Client: One target lysine meets four residues of my starting design at once. The target is a bacterial acyl-CoA dehydrogenase, and the design is a 74-residue minibinder.

Target: MNFTYSEDQLTYRDTVAALLSCEVTADSIRARWTSAQGIDANLTQQLADMGLNALLVPESCGGLGLSELDFILLAQECGRVALPEPLVENAMAATAMLSEVASSDLAAANQCQDTLKQIATGNASVACGHWINPYVNMADTSHWLLLPHGDEVHLVSTQTVDLIAQRSSDPSRRISKVNWQPSRGTKIAGGQQGAELWRSALNRGALGVAAQLIGLAESILRRAVVFTTDREQFGRPVGANQAVKHLLADCAVSLEFAKPVIARAAYAVANSPTRADWAVSHAKVAASYAALLTVRHGMQVHGAMGYTWECDLQIWMKRCWAIDKTWGDVGFHKNRIHEWLLNPNALMGAEHTFDKSGSPSDESNSQQGAG

Starting binder: MVYIVFKYDSDDDELSAEFLFPGDEEYEIAKDFLERNPDGKKILKDFLKNGKSIIGDPNTFTVVVDFDDLFSDS

Predicted starting complex, target first:
């Protein structure tokens, strides 16, 4: 992949990053844990005013009409601050699915166009369920839900469902089991089109998680570097210890390796969505490896047991653990990569320029290039 | 200030890294190297994106990056 971000794209990213770092602090995150809504309404409006809710919404629906390649820069920044709001998941999965229906010949196209206009202005929020996720994140704070019934896609008012709150290891994640009844009035797609929408949502959800995992891991690594720089022994930082250097170096290498893999996956989703499965799974595996390695090594550097419950670091670590399991865990994505490697036609396709990596004779589930 | 030295050698096909803290023997050498060779981050990012260095020997490189600058895309 040969892609360079424009100066305007980087300036927009930097502006968003500055707002996030100012407004999303550990204390502000903890404030959400005891609030009735679990979100910061003022920040949600500020992000909408900057165009984040509108970024993937088509221009015809009042959005910016940008691609997933543009959005993953922002998804990484959301990860870096451990943003509790479901902006990335809603944008990557829910908004993209609504946009596909809105641009189709389906009867629900006008309904989805109207919903997208409300999303673009911050006046509606849509959470996305999926068969791969047992629970829906932030369903209780969303106006609408996208819910599966077999291959069918349903757009359901949250006021018409029964939400059963579930405990998450991450207090910022308000997850629910959704008890609901499908109807003709809620169905927006079905059949092969519905199945393809759910496949596309899986890929976009997994891509959004991969980008957030990298941002989270970068913050954990930065905290570990600061921690070991601020502690000295014999006039030298503790980080000068060879064992500590090794722990930090492994994280830095795995993170840098994962970033172009994620960018390739975003390019594939944006430009060749029907052929994006393996690129997305590669990105999710690479991001999971880098993030979980960085969590482990960050804990070792901070003197693990005492700090993980009492310090700000646990916010980032718990987020990594929680979202790593969403939109397919590592096992799911490794299996999907393995299935692609066993299909010679998929490997021989004209658009498969990067890869013949396969293991010719063994079960090659490990993607060492991931990190 | 903390530096990272990245090294690649195509014979091993391995990217490695070493953190350098104030007081390390090689700290001032790395600082001086970065000042003389400010394109280290670009070389690293181009290698990770394209599989080759666009500056110097395409089969090997050693670069120094300021850790605070590593996560920037600029």

Consultant: Nothing here is measured; structures and outcomes alike are computed predictions. That lysine is Lys245, met by binder Glu18, Phe19, Phe21 and Asp24. Nearby, binder Phe19 and Phe67 cover a nonpolar patch around target Val225, while binder Leu48 and Leu70 lie against target Glu256.

Client: Does E18D/F21M/D68E improve, impair or maintain binding?

Consultant: It likely impairs it, so the start remains the parent sequence. On binder strand 2, the shorter Asp18 loses the salt bridge to target Lys245. In the following loop, Met21 keeps Lys245 but trades the ring's contacts with target Thr229, Pro237, Gly239 and Ala240 for Thr228 and Glu232. Binder Glu68 still pairs with target Arg222, making the other two substitutions likelier culprits.

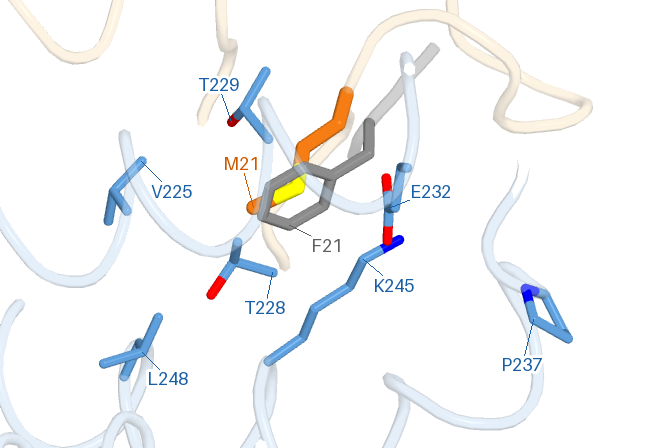
F21M near target Thr229, Glu232 and Lys245, with the old side chain gray, the new one orange and target residues blue. These views use one predicted model apiece and draw its polar contacts as dashes; the description keeps to bonds found in a majority of the models.

Client: Is L20T/L48A/K49L a stronger binder than the parent sequence?

Consultant: No, it is predicted to be weaker. In binder helix 2, Ala48 keeps target Phe257 but no longer reaches Glu256. Leu49 meets target Pro260 but cannot make lysine's hydrogen bond to the target's Phe3 backbone. Binder Thr20 has no lasting contact, and salt bridges to target Lys245 and Glu256 disappear.

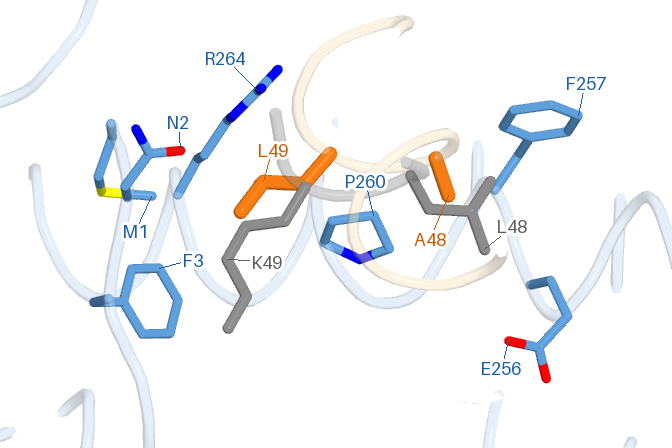
K49L and L48A beside target Phe3, Glu256, Phe257 and Pro260.

Client: Is E18L/F21R/F67Y worth pursuing for binding?

Consultant: No, its modelled binding is far worse, with no reliable placement on the target. I can only infer from the old contacts: Leu18 cannot pair with target Lys245, Arg21 brings positive charge near that lysine, and Tyr67 adds a hydroxyl near nonpolar target Leu221 and Val225.

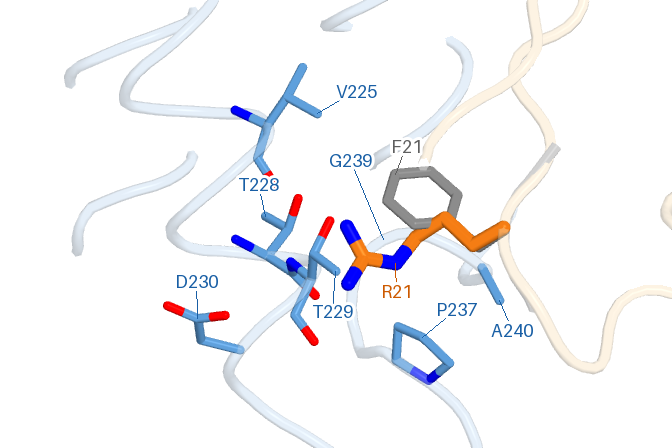
F21R overlaid on the parent's pose, near target Thr229, Pro237 and Ala240.

Client: What is your estimate for K49R/D73N?

Consultant: It likely maintains binding, and the parent sequence stays. Binder Arg49 only grazes target Phe3, where lysine makes a hydrogen bond. In the binder's tail, Asn73 exchanges a salt bridge with target Arg13 for faint contact with it and Leu10. Neither original bond appears essential.

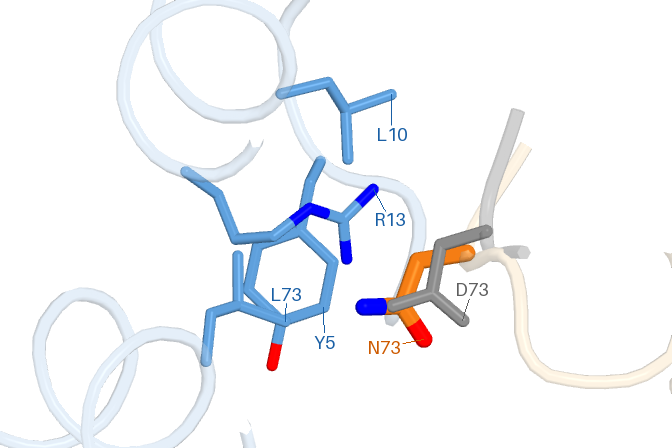
D73N with target Leu10 and Arg13.

Client: Would F19M/K49V bind more strongly than the parent sequence?

Consultant: No, expect weaker binding. Binder Met19 retains target Val225, Leu248 and Ala249 but loses Ala252 and the backbone hydrogen bond to Lys245. A flexible chain may fill this patch less well than a ring. However, Val49 also gives up the bond to target Phe3, and binder Glu18 loses its salt bridge.

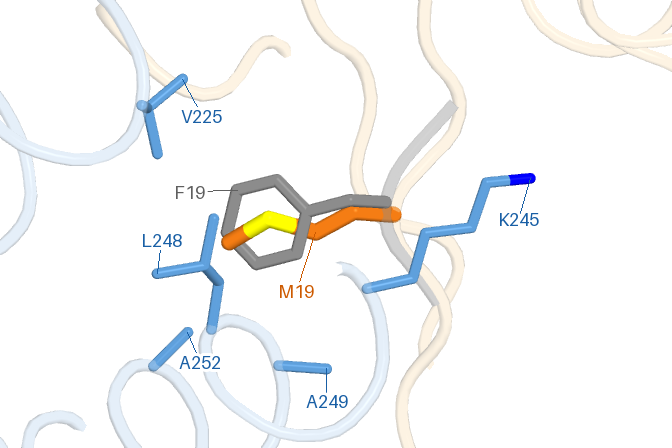
F19M among target Val225, Leu248, Ala249 and Ala252.

Client: Is there reason to pursue L15K/F71Y?

Consultant: Not for binding, which is predicted to be about unchanged, so neither is kept. In binder helix 3, Tyr71 keeps target Glu218, adds Leu221 and hydrogen-bonds to Glu256. Lys15 rests on target Phe257, whereas leucine only brushes Val253. Binder Glu18 and Lys45 lose their salt bridges, perhaps offsetting those gains.

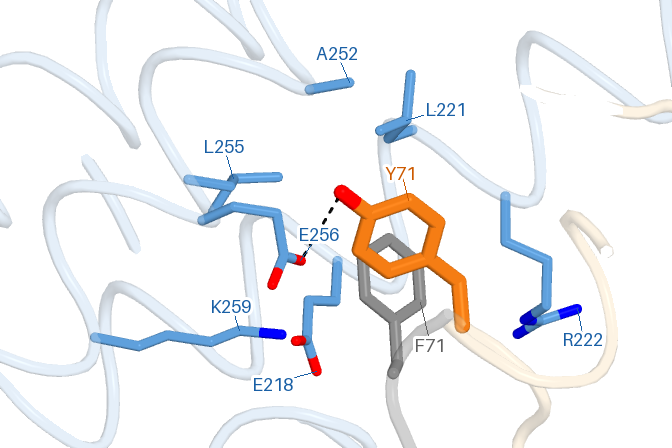
F71Y beside target Glu218, Leu221 and Glu256.

Client: How would D24V/F67H affect binding?

Consultant: It likely impairs it severely, and no dependable complex emerges. Valine cannot make binder Asp24's salt bridges to target Arg236 and Lys245, and histidine puts a smaller, more polar ring where Phe67 covers target Leu221 and Val225. Either could be responsible.

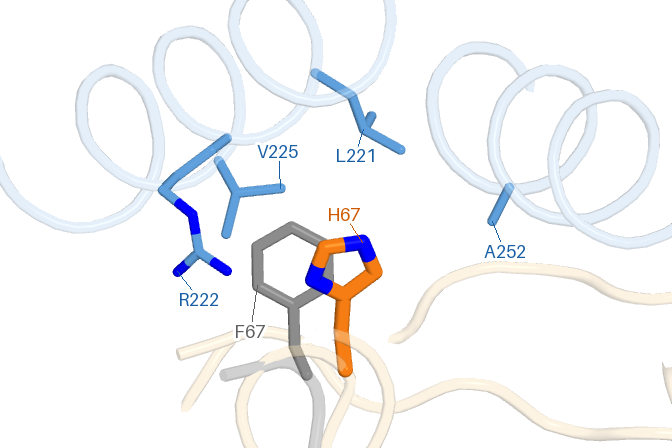
F67H overlaid on the parent's pose, with target Leu221, Arg222 and Val225.

Client: Is D24R/L70I/F71R stronger than the parent sequence?

Consultant: No, it is computed to be far weaker, with its position unresolved. Plausibly, binder Arg24 repels target Arg236 and Lys245, which aspartate attracts. Ile70 also changes the shape facing target Glu256, and Arg71 replaces the ring on target Glu218 with a charge near Arg80 and Arg222.

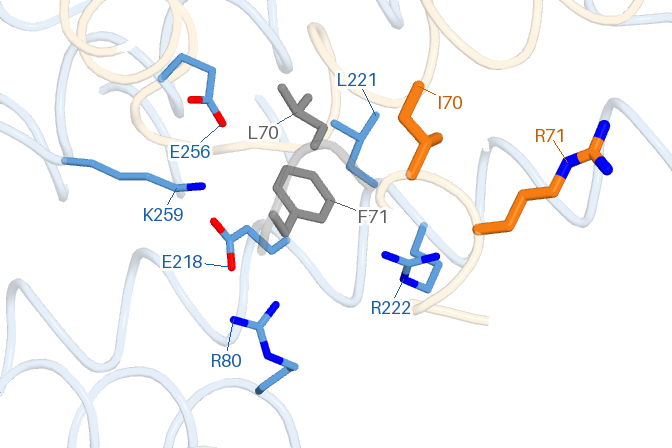
F71R and L70I overlaid on the parent's pose, near target Arg80, Glu218, Arg222 and Glu256.

Client: Does K49R/D68E/F71L merit pursuing?

Consultant: Yes, it is predicted to bind better and becomes the parent sequence. Binder Leu71 keeps target Glu218 and adds Arg222, perhaps fitting their hydrocarbon stems better than the ring. Glu68 preserves the salt bridge to Arg222, while Arg49 swaps the bond to target Phe3 for glancing contacts. This step cannot apportion the credit.

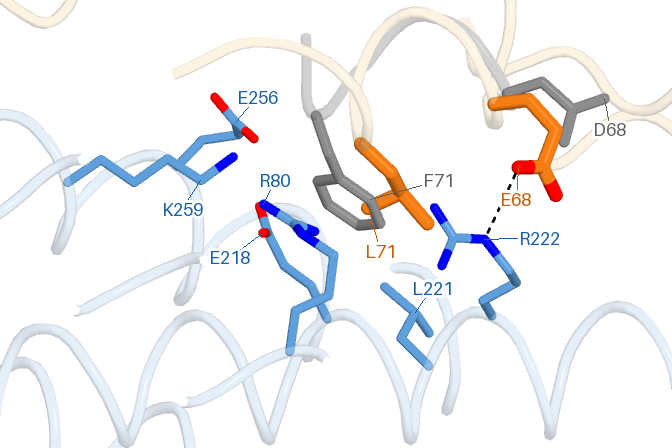
F71L and D68E beside target Glu218 and Arg222.

Client: Would I54T/D73N help, hurt or maintain binding?

Consultant: It likely helps, and both carry forward. Binder Asp73 by now only skims target Arg13, whereas Asn73 lies against target Lys259 and hydrogen-bonds to it. Binder loop position 54 has no stable contact either way. Since D73N brings no gain in its earlier pairing, the background or Thr54 may matter.

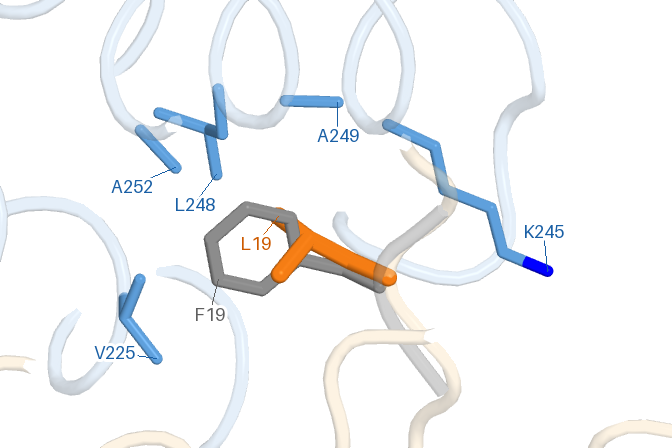
F19L among target Val225, Leu248, Ala249 and Ala252.

Client: Just before that step comes F19L/L70F, made on the K49R/D68E/F71L parent sequence. What is its likely effect?

Consultant: It likely impairs binding greatly, leaving no trustworthy pose, and is dropped. Leucine may underfill binder Phe19's patch on target Val225, Leu248, Ala249 and Ala252, while Phe70 may crowd target Glu256. The parent sequence from here is therefore the one carrying I54T/D73N.

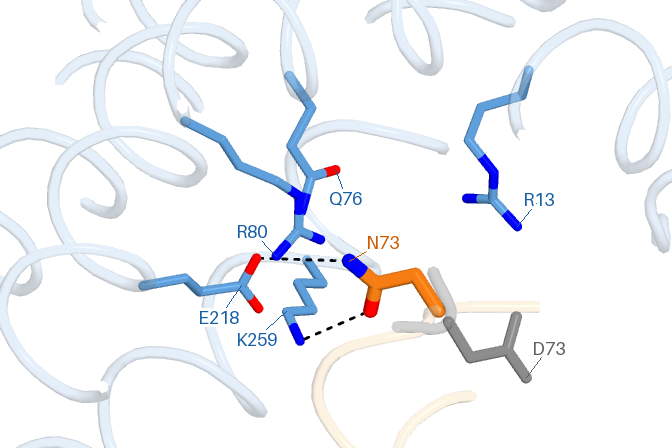
D73N with target Arg13 and Lys259.

Client: Is L15V/E68Q worth taking further?

Consultant: No, its predicted binding is worse. Binder Val15 touches target Phe257 as leucine now does, but neutral Gln68 loses the salt bridge to target Arg222. That loss is the likelier cause, despite regained bonds to target Lys245.

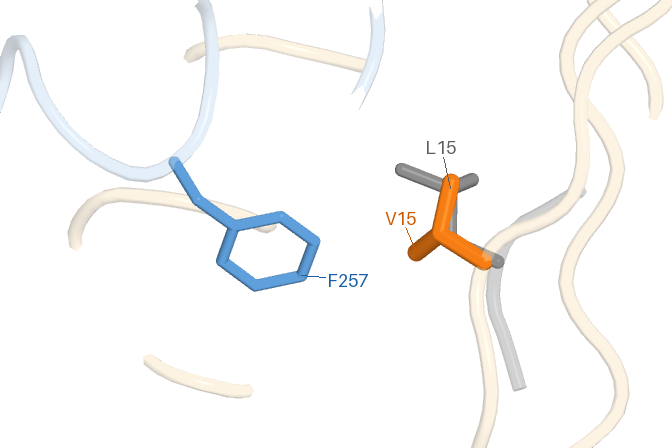
L15V beside target Phe257.

Client: What do you estimate for L20I/I29S?

Consultant: It likely improves binding, and both are kept. Neither binder position, in strand 2 and helix 1 respectively, holds a contact before or after, and Asn73 loses its hydrogen bond to target Lys259. The contacts don't explain this gain.

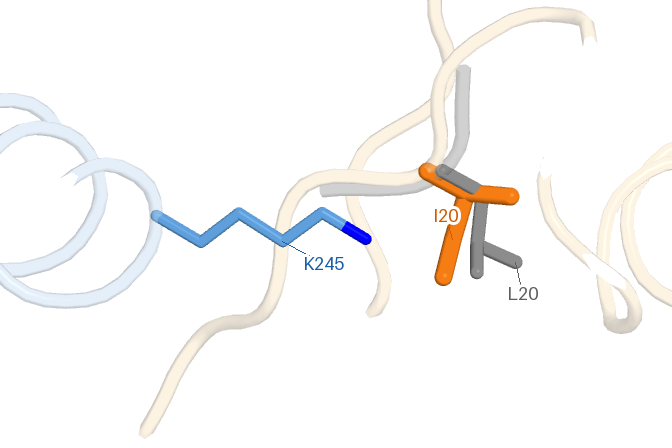
L20I near target Lys245.

Client: Is Y8K/L70F/L71R a stronger binder than the parent sequence?

Consultant: No, it is modelled as far weaker. Binder Arg71 loses leucine's packing on target Glu218 and Arg222 and its backbone hydrogen bond to Arg80, which it now probably repels. Phe70 keeps target Glu256 and adds Ala252. Position 8, in binder strand 1, stays off the interface, though it could affect folding.

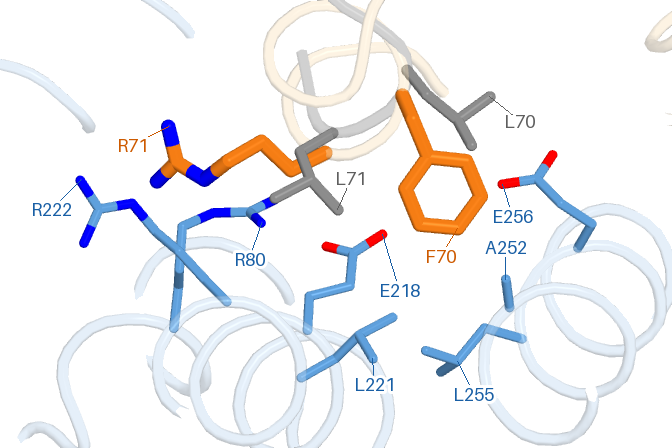
L71R and L70F near target Arg80, Glu218, Ala252 and Glu256.

Client: Which design is best overall?

Consultant: The one carrying L20I/I29S/K49R/I54T/D68E/F71L/D73N, predicted to bind far better than the start, with a confidently modelled interface.

Final binder: MVYIVFKYDSDDDELSAEFIFPGDEEYESAKDFLERNPDGKKILKDFLRNGKSTIGDPNTFTVVVDFEDLLSNS

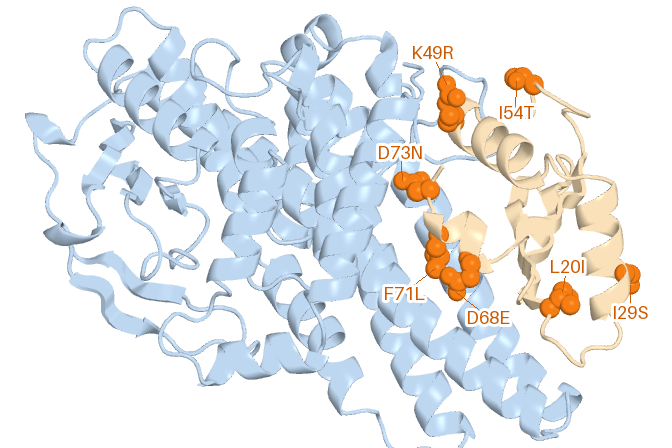
The final complex, with the target pale blue, the binder pale orange and changed side chains as orange spheres.

Client: What does this target want from a binder?

Consultant: The predictions favor three binder phenylalanines: Phe19 over target Val225, Leu248, Ala249 and Ala252; Phe21 against target Thr228, Thr229 and Lys245; and Phe67 on target Leu221, Arg222 and Val225. Around them they favor leucines at binder positions 48, 70 and 71, with acids at 24 and 68 facing target Lys245 and Arg222.

They disfavor replacing those rings, removing those acids, enlarging binder position 70, or putting arginine at binder 21, 24 or 71, near the target's positive charges. Every step combines substitutions, so each single-position preference remains an inference.